Client: The target is a NUDIX domain-containing protein from Candidatus Jorgensenbacteria, possibly just one domain of it: MKQFTAVRSVIFHRDKILIIRESMRYAGGTQKGKYDFPGGKIEPGEQYDDAVKREVFEETGLRVKVGKPFHVGEWRPEINGERIQIIGIFFECSLSGDSEVKLSSAHDAYKWIEPEEYKQHNITEETERAFKAYLLK

The starting design is a 78-residue minibinder: MSEELKKIQESMASPEVKKIIRDMIRNYEEIKENKNEYLLELLQKVDPKNITPVAQLFTFFFEMAEKGKLDEIEKLLQ

Modelled complex:
């Protein structure tokens, strides 16, 4: 099974954390209509902090400072008939610019939520585990 | 040489990463049951410049270990 390292960005702003929803119409999506954190795979030759900044900017238009890792997760999606393993590293992030969100076509909604209210939102299981880890640290 | 082994070898250029690889081999039976916790603790302690190579090494190390190829990694440490 092919294995990849991915980063996930927990962006904290004014006591709230950003979550974004994968578009119902996104052909490459595996979690359509569910909220998750901005992120993606680390590319060849790319460092973790550059991967976070790239993915966040691409998906949300936001610029961030990358903090410390606080959670490691693992999931095994099926993509184009192939099961892969992703090891995800979740980083605390803060804004280094304005807070206006401009979503890419892969996502169709966003929310700034209070972390303690995460159960009220349609989030992925991996996102739920990360919220629990965030609140316990 | 496999692609996984080449990436492990490249990461050994850092003395900190090389030490981590030795520790992972020594303690493999214990850490294989708690991989995510072990990785998180590593990433919180290493020099930030080594976060990426440690994270990528981690996935390749366990892929090699599952194939019964830890001895190939040990040879690179020699």
């Amino acid at each position: 099974m092919k294995q990849f390292t991915a980063v996930r960005s927990v962006i904290f702003h004014r006591d709230k954390i950003l979550i974004i929803r994968e578009s119902m119409r996104y052909a490459g999506g595996t979690q359509k209509g569910k909220y998750d954190f901005p992120g993606g795979k680390i590319e060849p030759g790319e460092q973790y902090d550059d991967a976070v900044k790239r993915e966040v900017f691409e998906e949300t238009g936001l610029r961030v400072k990358v903090g410390k890792p606080f959670h490691v997760g693992e999931w095994r999606p099926e993509i184009n008939g192939e099961r892969i393993q992703i090891i995800g590293i979740f980083f605390e992030c803060s804004l280094s610019g304005d807070s206006e969100v401009k979503l890419s076509s892969a996502h169709d909604a966003y929310k700034w939520i209070e972390p303690e209210e995460y159960k009220q939102h349609n989030i992925t299981e991996e996102t739920e585990r990360a919220f629990k880890a965030y609140l316990l640290k | 040489m496999s692609e996984e082994l080449k990436k492990i070898q490249e990461s050994m250029a850092s003395p900190e990463v090389k030490k981590i690889i030795r520790d992972m081999i020594r303690n493999y039976e214990e850490i294989k049951e708690n991989k995510n916790e072990y990785l998180l603790e590593l990433l919180q302690k290493v020099d930030p410049k080594n976060i990426t190579p440690v994270a990528q090494l981690f996935t390749f190390f366990f892929e090699m270990a599952e194939k019964g190829k830890l001895d190939e990694i040990e040879k690179l440490l020699q």

Where do they meet?

Consultant: Mainly along the target's strands. Binder helix 3 covers target Pro69 to Val72 and Ile89, while helix 4 reaches target Tyr48, Gln47, Ile42, Ile87 and Gln3. All structures and outcomes here come from computed models of the complex, not from measurement. Each round mutates the best design so far, the reference, which begins as this starting design.

Client: The first round mutates the binder with Leu40→Phe/Ala55→Lys. How does it fare?

Consultant: It scores far below the reference, with no reliable placement on the target. In the reference, binder Leu40 lies across target Pro69, Phe70, His71 and Val72, and binder Ala55 grazes target Thr5 and Ile89. A bulky ring or a buried charge could disrupt that fit, but the effects can't be separated.

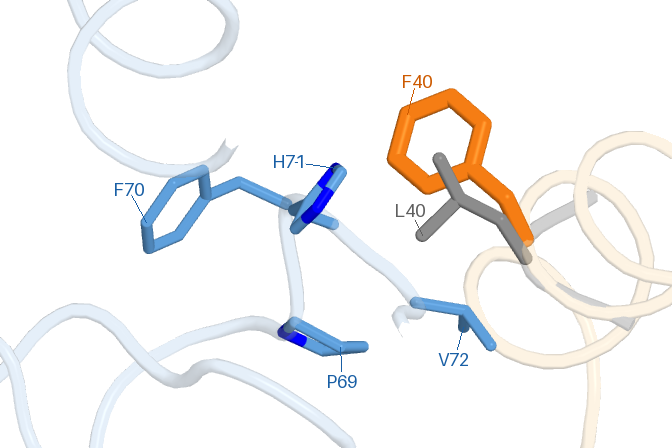
Leu40→Phe overlaid on the reference pose by target Pro69, Phe70, His71 and Val72, with old side chains gray, new ones orange and target residues blue. Dashes in these pictures mark polar contacts in a single prediction; a bond that most other predictions lack is treated as absent in the text.

Client: What about Leu39→His/Leu43→Met/Ile51→Ala?

Consultant: Far below as well, and the docking is uncertain. The original side chains rest against target Val72, Ile89 and Tyr48, respectively. Histidine adds polarity and alanine removes bulk, so the nonpolar contact probably suffers.

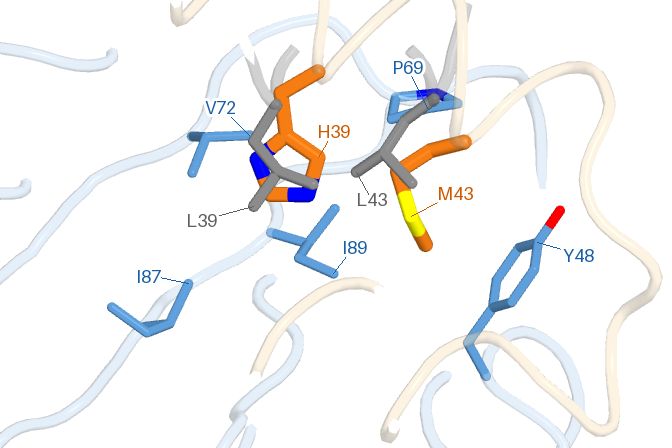
Leu43→Met and Leu39→His with target Tyr48, Pro69, Val72, Ile87 and Ile89.

Client: And Gln44→Glu/Ile51→Thr/Ala55→Leu?

Consultant: This also falls far below the reference, without a dependable pose. Binder Gln44 hydrogen-bonds to the backbone of target Pro69, and glutamate lacks the donor for that bond. Threonine offers target Tyr48 less nonpolar surface, and leucine may crowd target Thr5 and Ile89. Any of these could contribute.

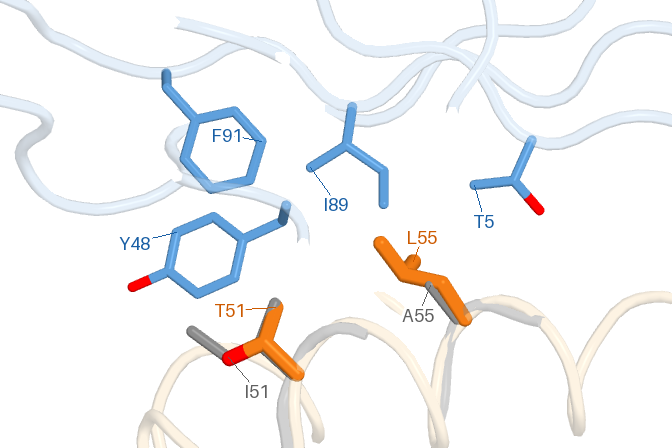
Ala55→Leu and Ile51→Thr overlaid on the reference pose near target Thr5, Tyr48, Ile89 and Phe91.

Client: How does Pro53→Glu/Ala55→Gln do?

Consultant: It scores below the reference. Binder Gln55 hydrogen-bonds to target Thr5 and touches Ile89, while position 53 loses its faint contact with target Gln47. Farther along helix 4, Thr59 leaves target Ile87 and Glu63 leaves target Gln3. The longer side chain at 55 may nudge the helix away, though removing proline could also alter it.

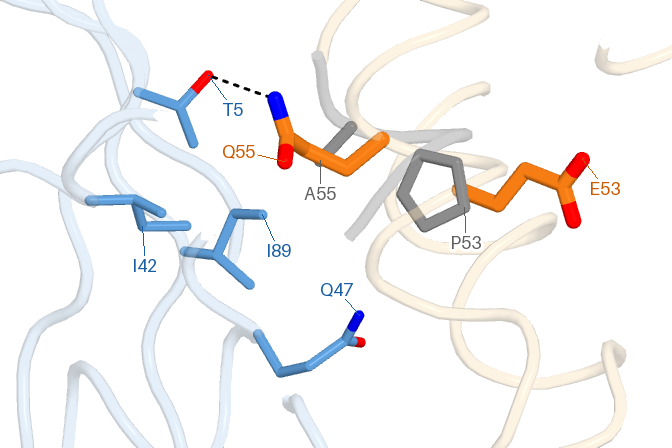
Ala55→Gln and Pro53→Glu with target Thr5, Ile42, Gln47 and Ile89.

Client: What comes of Asn36→Gln/Gln56→Tyr?

Consultant: A score below the reference. Binder residue 36 extends its reach from target Val72 to Gly73 and Glu74. Binder Gln56 brushes target Thr5 and Ile42, but tyrosine there finds no lasting partner. These modest changes don't clearly explain the drop.

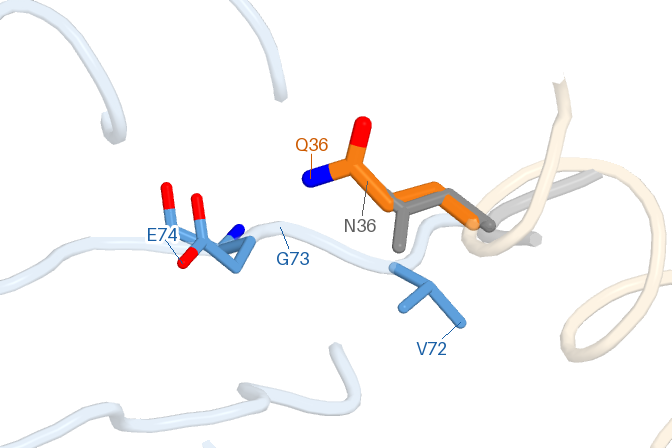
Asn36→Gln beside target Val72, Gly73 and Glu74.

Client: Next is Leu43→Met/Thr52→Ile/Ala55→Gln.

Consultant: That scores below the reference. Binder Thr52 hydrogen-bonds to target Gln47 and the Tyr48 backbone; isoleucine has no hydroxyl and merely leans on Tyr48. Binder Met43 keeps target Ile89, and Gln55 again bonds to target Thr5. Binder Pro48 gains contact with target Tyr48 and Glu63 bonds to target Gln3, but target Val72 loses binder Asn36 and Leu39, and target Ile87 loses Thr59. The losses apparently outweigh the gains.

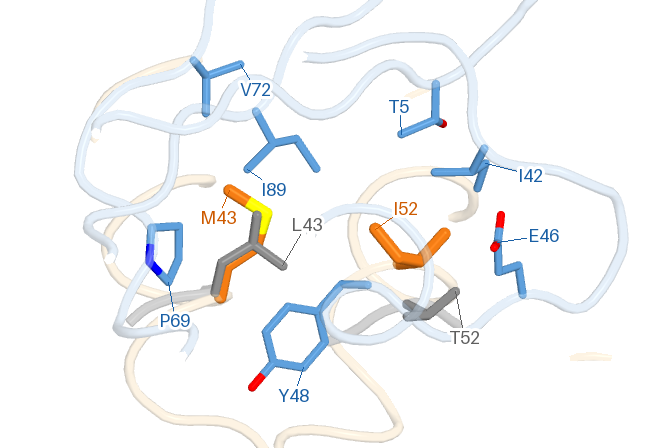
Thr52→Ile and Leu43→Met with target Thr5, Ile42, Glu46, Tyr48, Pro69, Val72 and Ile89.

Client: Where does Leu40→Val/Pro48→Ile/Glu63→Thr land?

Consultant: Far below, with no trustworthy binding arrangement. Valine may be too short to span target Pro69 to Val72. The other mutations replace a proline that skims target Tyr48 and a glutamate touching target Gln3, so the cause stays open.

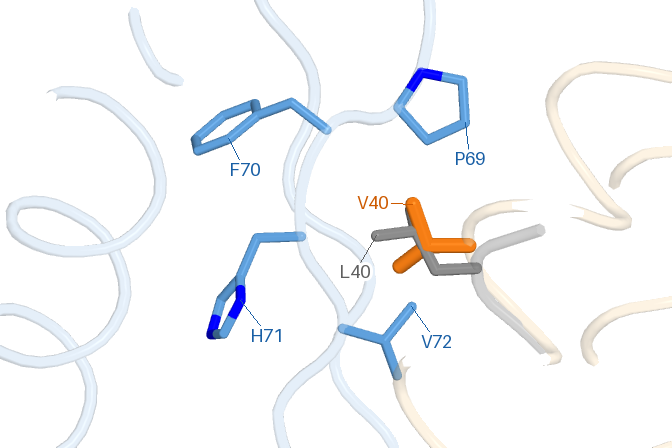
Leu40→Val with target Pro69, Phe70, His71 and Val72.

Client: And Leu40→Tyr/Thr52→Ser?

Consultant: The pair scores far below the reference, and its position on the target is unresolved. Tyrosine may fit leucine's spot poorly. Serine keeps a hydroxyl but drops threonine's methyl, which may help it sit against target Ile42 and Gln47.

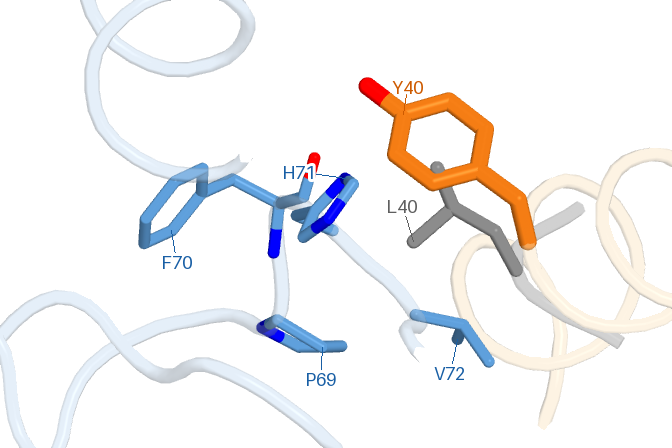
Leu40→Tyr overlaid on the reference pose by target Pro69, Phe70, His71 and Val72.

Client: What happens with Phe60→Ala/Phe62→Asn?

Consultant: It scores above the reference and takes its place. Binder Phe60 only grazes target Gln3, Phe62 has no steady partner, and neither replacement holds a contact at this stage. Binder Asn36 gains target Gly73, while Thr59 loses target Ile87. Shedding two large rings may let helix 4 settle differently, but the contacts don't explain the gain.

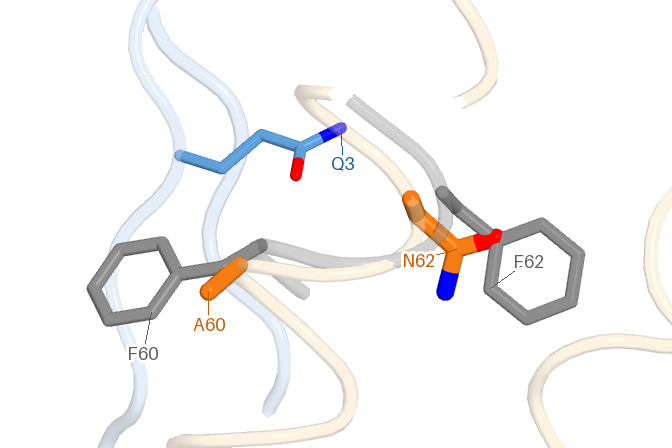
Phe60→Ala and Phe62→Asn with target Gln3.

Client: On that background, Lys7→Gln/Leu57→Met/Glu63→Phe?

Consultant: Above the reference, so these mutations carry forward too. Binder positions 7 and 57 have no stable target contact before or after. Position 63 still meets target Gln3, now with a broad, uncharged ring. That is a plausible source of the gain, though it isn't tested alone.

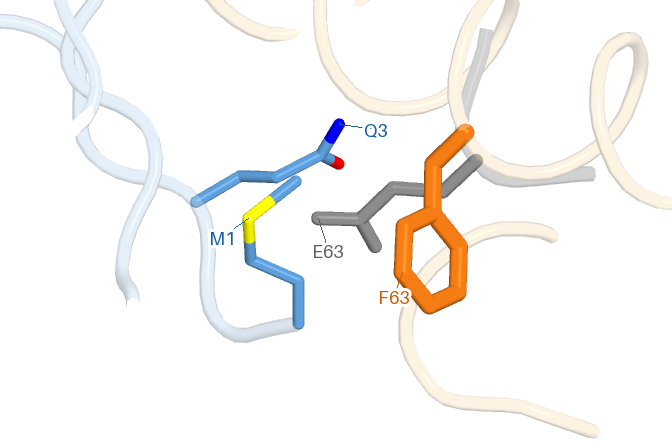
Glu63→Phe beside target Met1 and Gln3.

Client: How about Ile21→Leu/Gln56→Ile?

Consultant: This scores above the reference and becomes the new one. Binder Ile56 settles against target Thr5, which glutamine only brushes; a compact branched side chain may suit threonine's methyl better than glutamine or tyrosine does. Position 21, in helix 2, stays off the interface. In helix 1, Glu4 and Gln7 now hydrogen-bond to target Gln3, while binder Thr52 loses target Ile42. Either mutation could contribute.

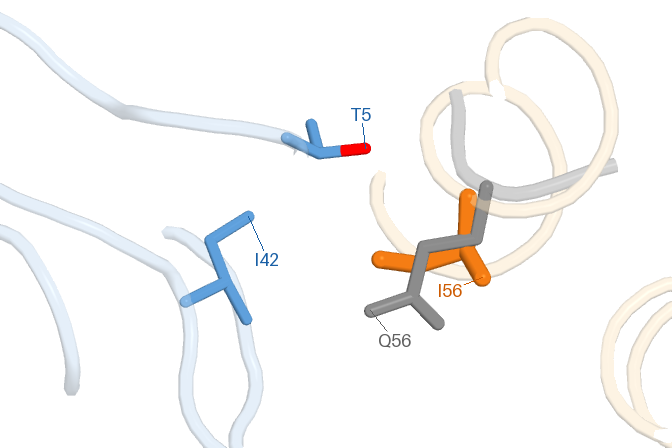
Gln56→Ile with target Thr5 and Ile42.

Client: What does Leu43→Asn/Phe63→Leu give?

Consultant: A score far below the reference, and no convincing complex. In the current reference, binder Phe63 spreads over target Met1, Lys2, Gln3 and Gln85, an area leucine probably can't cover. Asparagine at 43 also puts a polar group where leucine meets the nonpolar target Ile89.

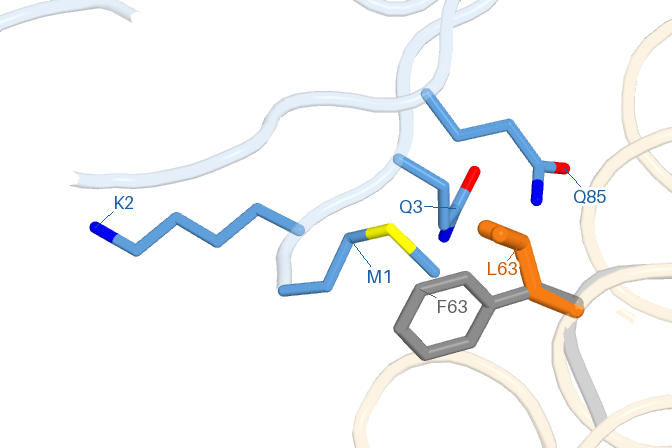
Phe63→Leu overlaid on the reference pose by target Met1, Lys2, Gln3 and Gln85.

Client: And Leu39→Val/Leu40→Val?

Consultant: They score far below the reference. Binder Val39 still reaches target Val72, but Val40 retains only target Phe70, and the binder shifts. New hydrogen bonds join binder Gln7 to target Gln85 and binder Asn36 to target His71. However, binder Glu4 leaves target Gln3, and the reference's salt bridge from binder Lys35 to target Glu74 breaks. The shorter side chains seem unable to hold helix 3 in place.

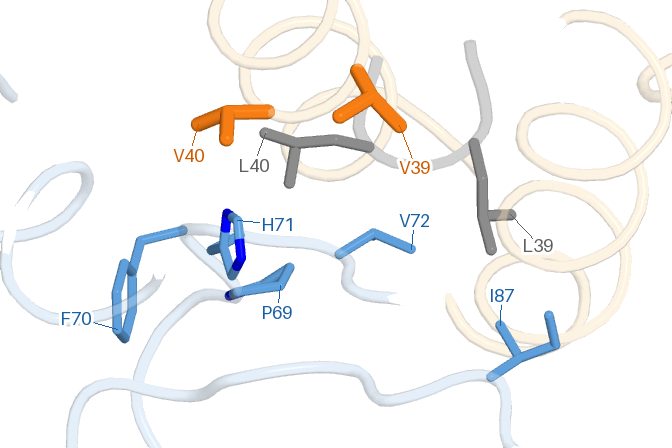
Leu40→Val and Leu39→Val with target Pro69, Phe70, His71, Val72 and Ile87.

Client: How does Leu40→Glu/Ile51→Met compare?

Consultant: It is far below the reference. Binder Glu40 only skims target Lys68, Pro69 and Lys137, suggesting that a charge is unwelcome in leucine's spot. Binder Met51 keeps target Tyr48 and adds Phe91. The binder moves, bringing Leu43 to target Pro69 and Gln44 to target Lys68, and again losing the Glu4 and Lys35 interactions.

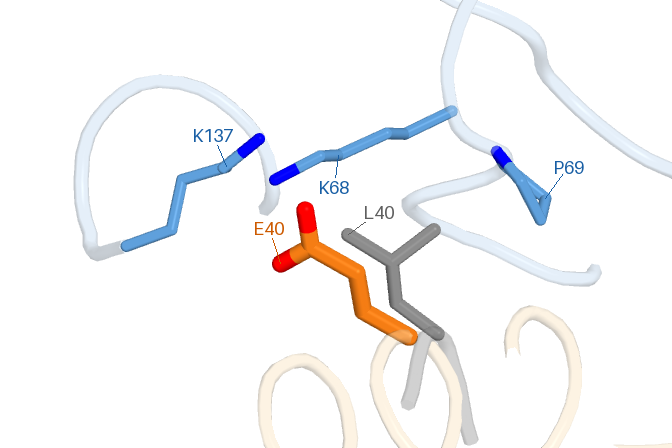
Leu40→Glu with target Lys68, Pro69 and Lys137, the reference binder overlaid on the variant's pose.

Client: What about Lys49→Gln/Ile51→His?

Consultant: This scores far below the reference, with no credible docking. Binder Lys49 has only a glancing contact with target Gln47, so the likelier problem is polar histidine replacing isoleucine against the ring of target Tyr48.

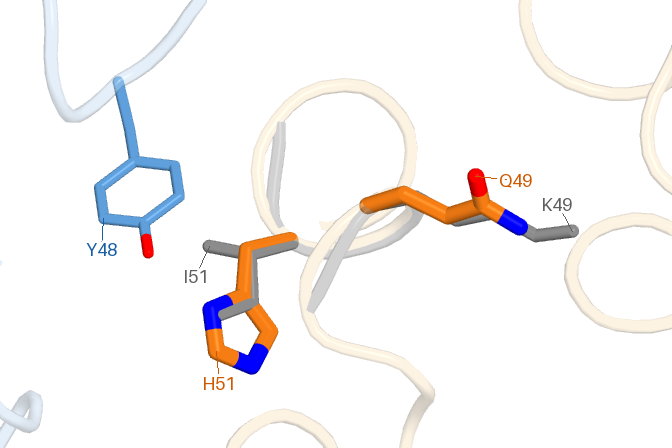
Ile51→His and Lys49→Gln overlaid on the reference pose near target Tyr48.

Client: And Ala55→Asn/Lys67→Glu?

Consultant: Far below the reference, with an uncertain pose. Asparagine adds bulk and polarity where alanine tucks beside target Thr5 and Ile89. The charge reversal at binder position 67, which only brushes target Met1, may matter too.

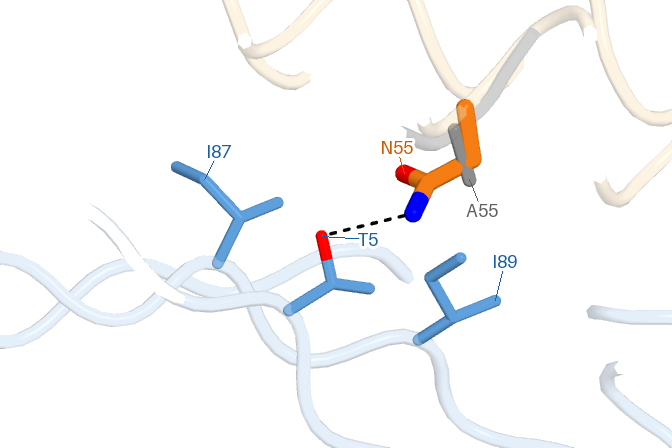
Ala55→Asn with target Thr5, Ile87 and Ile89.

Client: Which design is best overall?

Consultant: The one carrying Lys7→Gln/Ile21→Leu/Gln56→Ile/Leu57→Met/Phe60→Ala/Phe62→Asn/Glu63→Phe. It scores far above the start, and its interface is predicted with confidence.

Its sequence is: MSEELKQIQESMASPEVKKILRDMIRNYEEIKENKNEYLLELLQKVDPKNITPVAIMFTAFNFMAEKGKLDEIEKLLQ

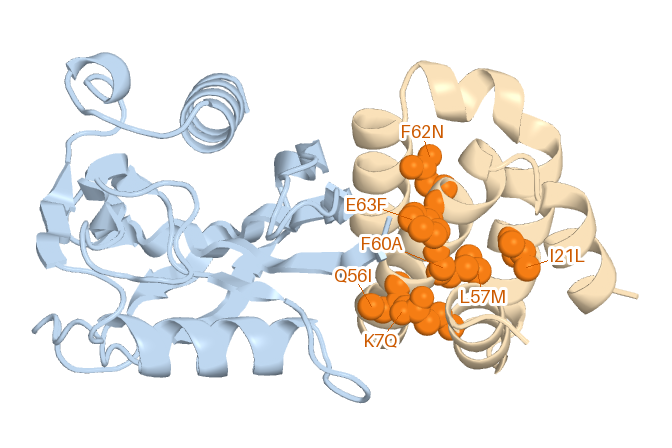
The whole final complex, with the target pale blue, the binder pale orange and side chains that differ from the start as orange spheres.

Client: So what does this target want from a binder?

Consultant: The predictions favor a nonpolar center: binder Leu40 across target Pro69 to Val72, Leu39 on target Val72, Leu43 on target Ile89 and Ile51 on target Tyr48. They favor a small residue at binder position 55, with Ile56 against target Thr5, Phe58 and Thr59 against target Ile87, and a broad Phe63 over the target's N-terminus.

Around that center, the best model has hydrogen bonds from binder Gln44 to the target Pro69 backbone, Thr52 to target Gln47 and Tyr48, Thr59 to target Thr5, Asn62 to target Gln85, and Glu4 and Gln7 to target Gln3. Binder Lys35 and Glu66 form salt bridges with target Glu74 and Arg76, respectively, though each also sits near a like charge.

Since mutations always come in groups, single-residue lessons remain inferences. Still, the predictions argue against resizing binder Leu40, putting polar groups at 39, 40, 43 or 51, replacing Thr52 or enlarging Ala55. They favor keeping that center intact and refining the later turns of helix 4.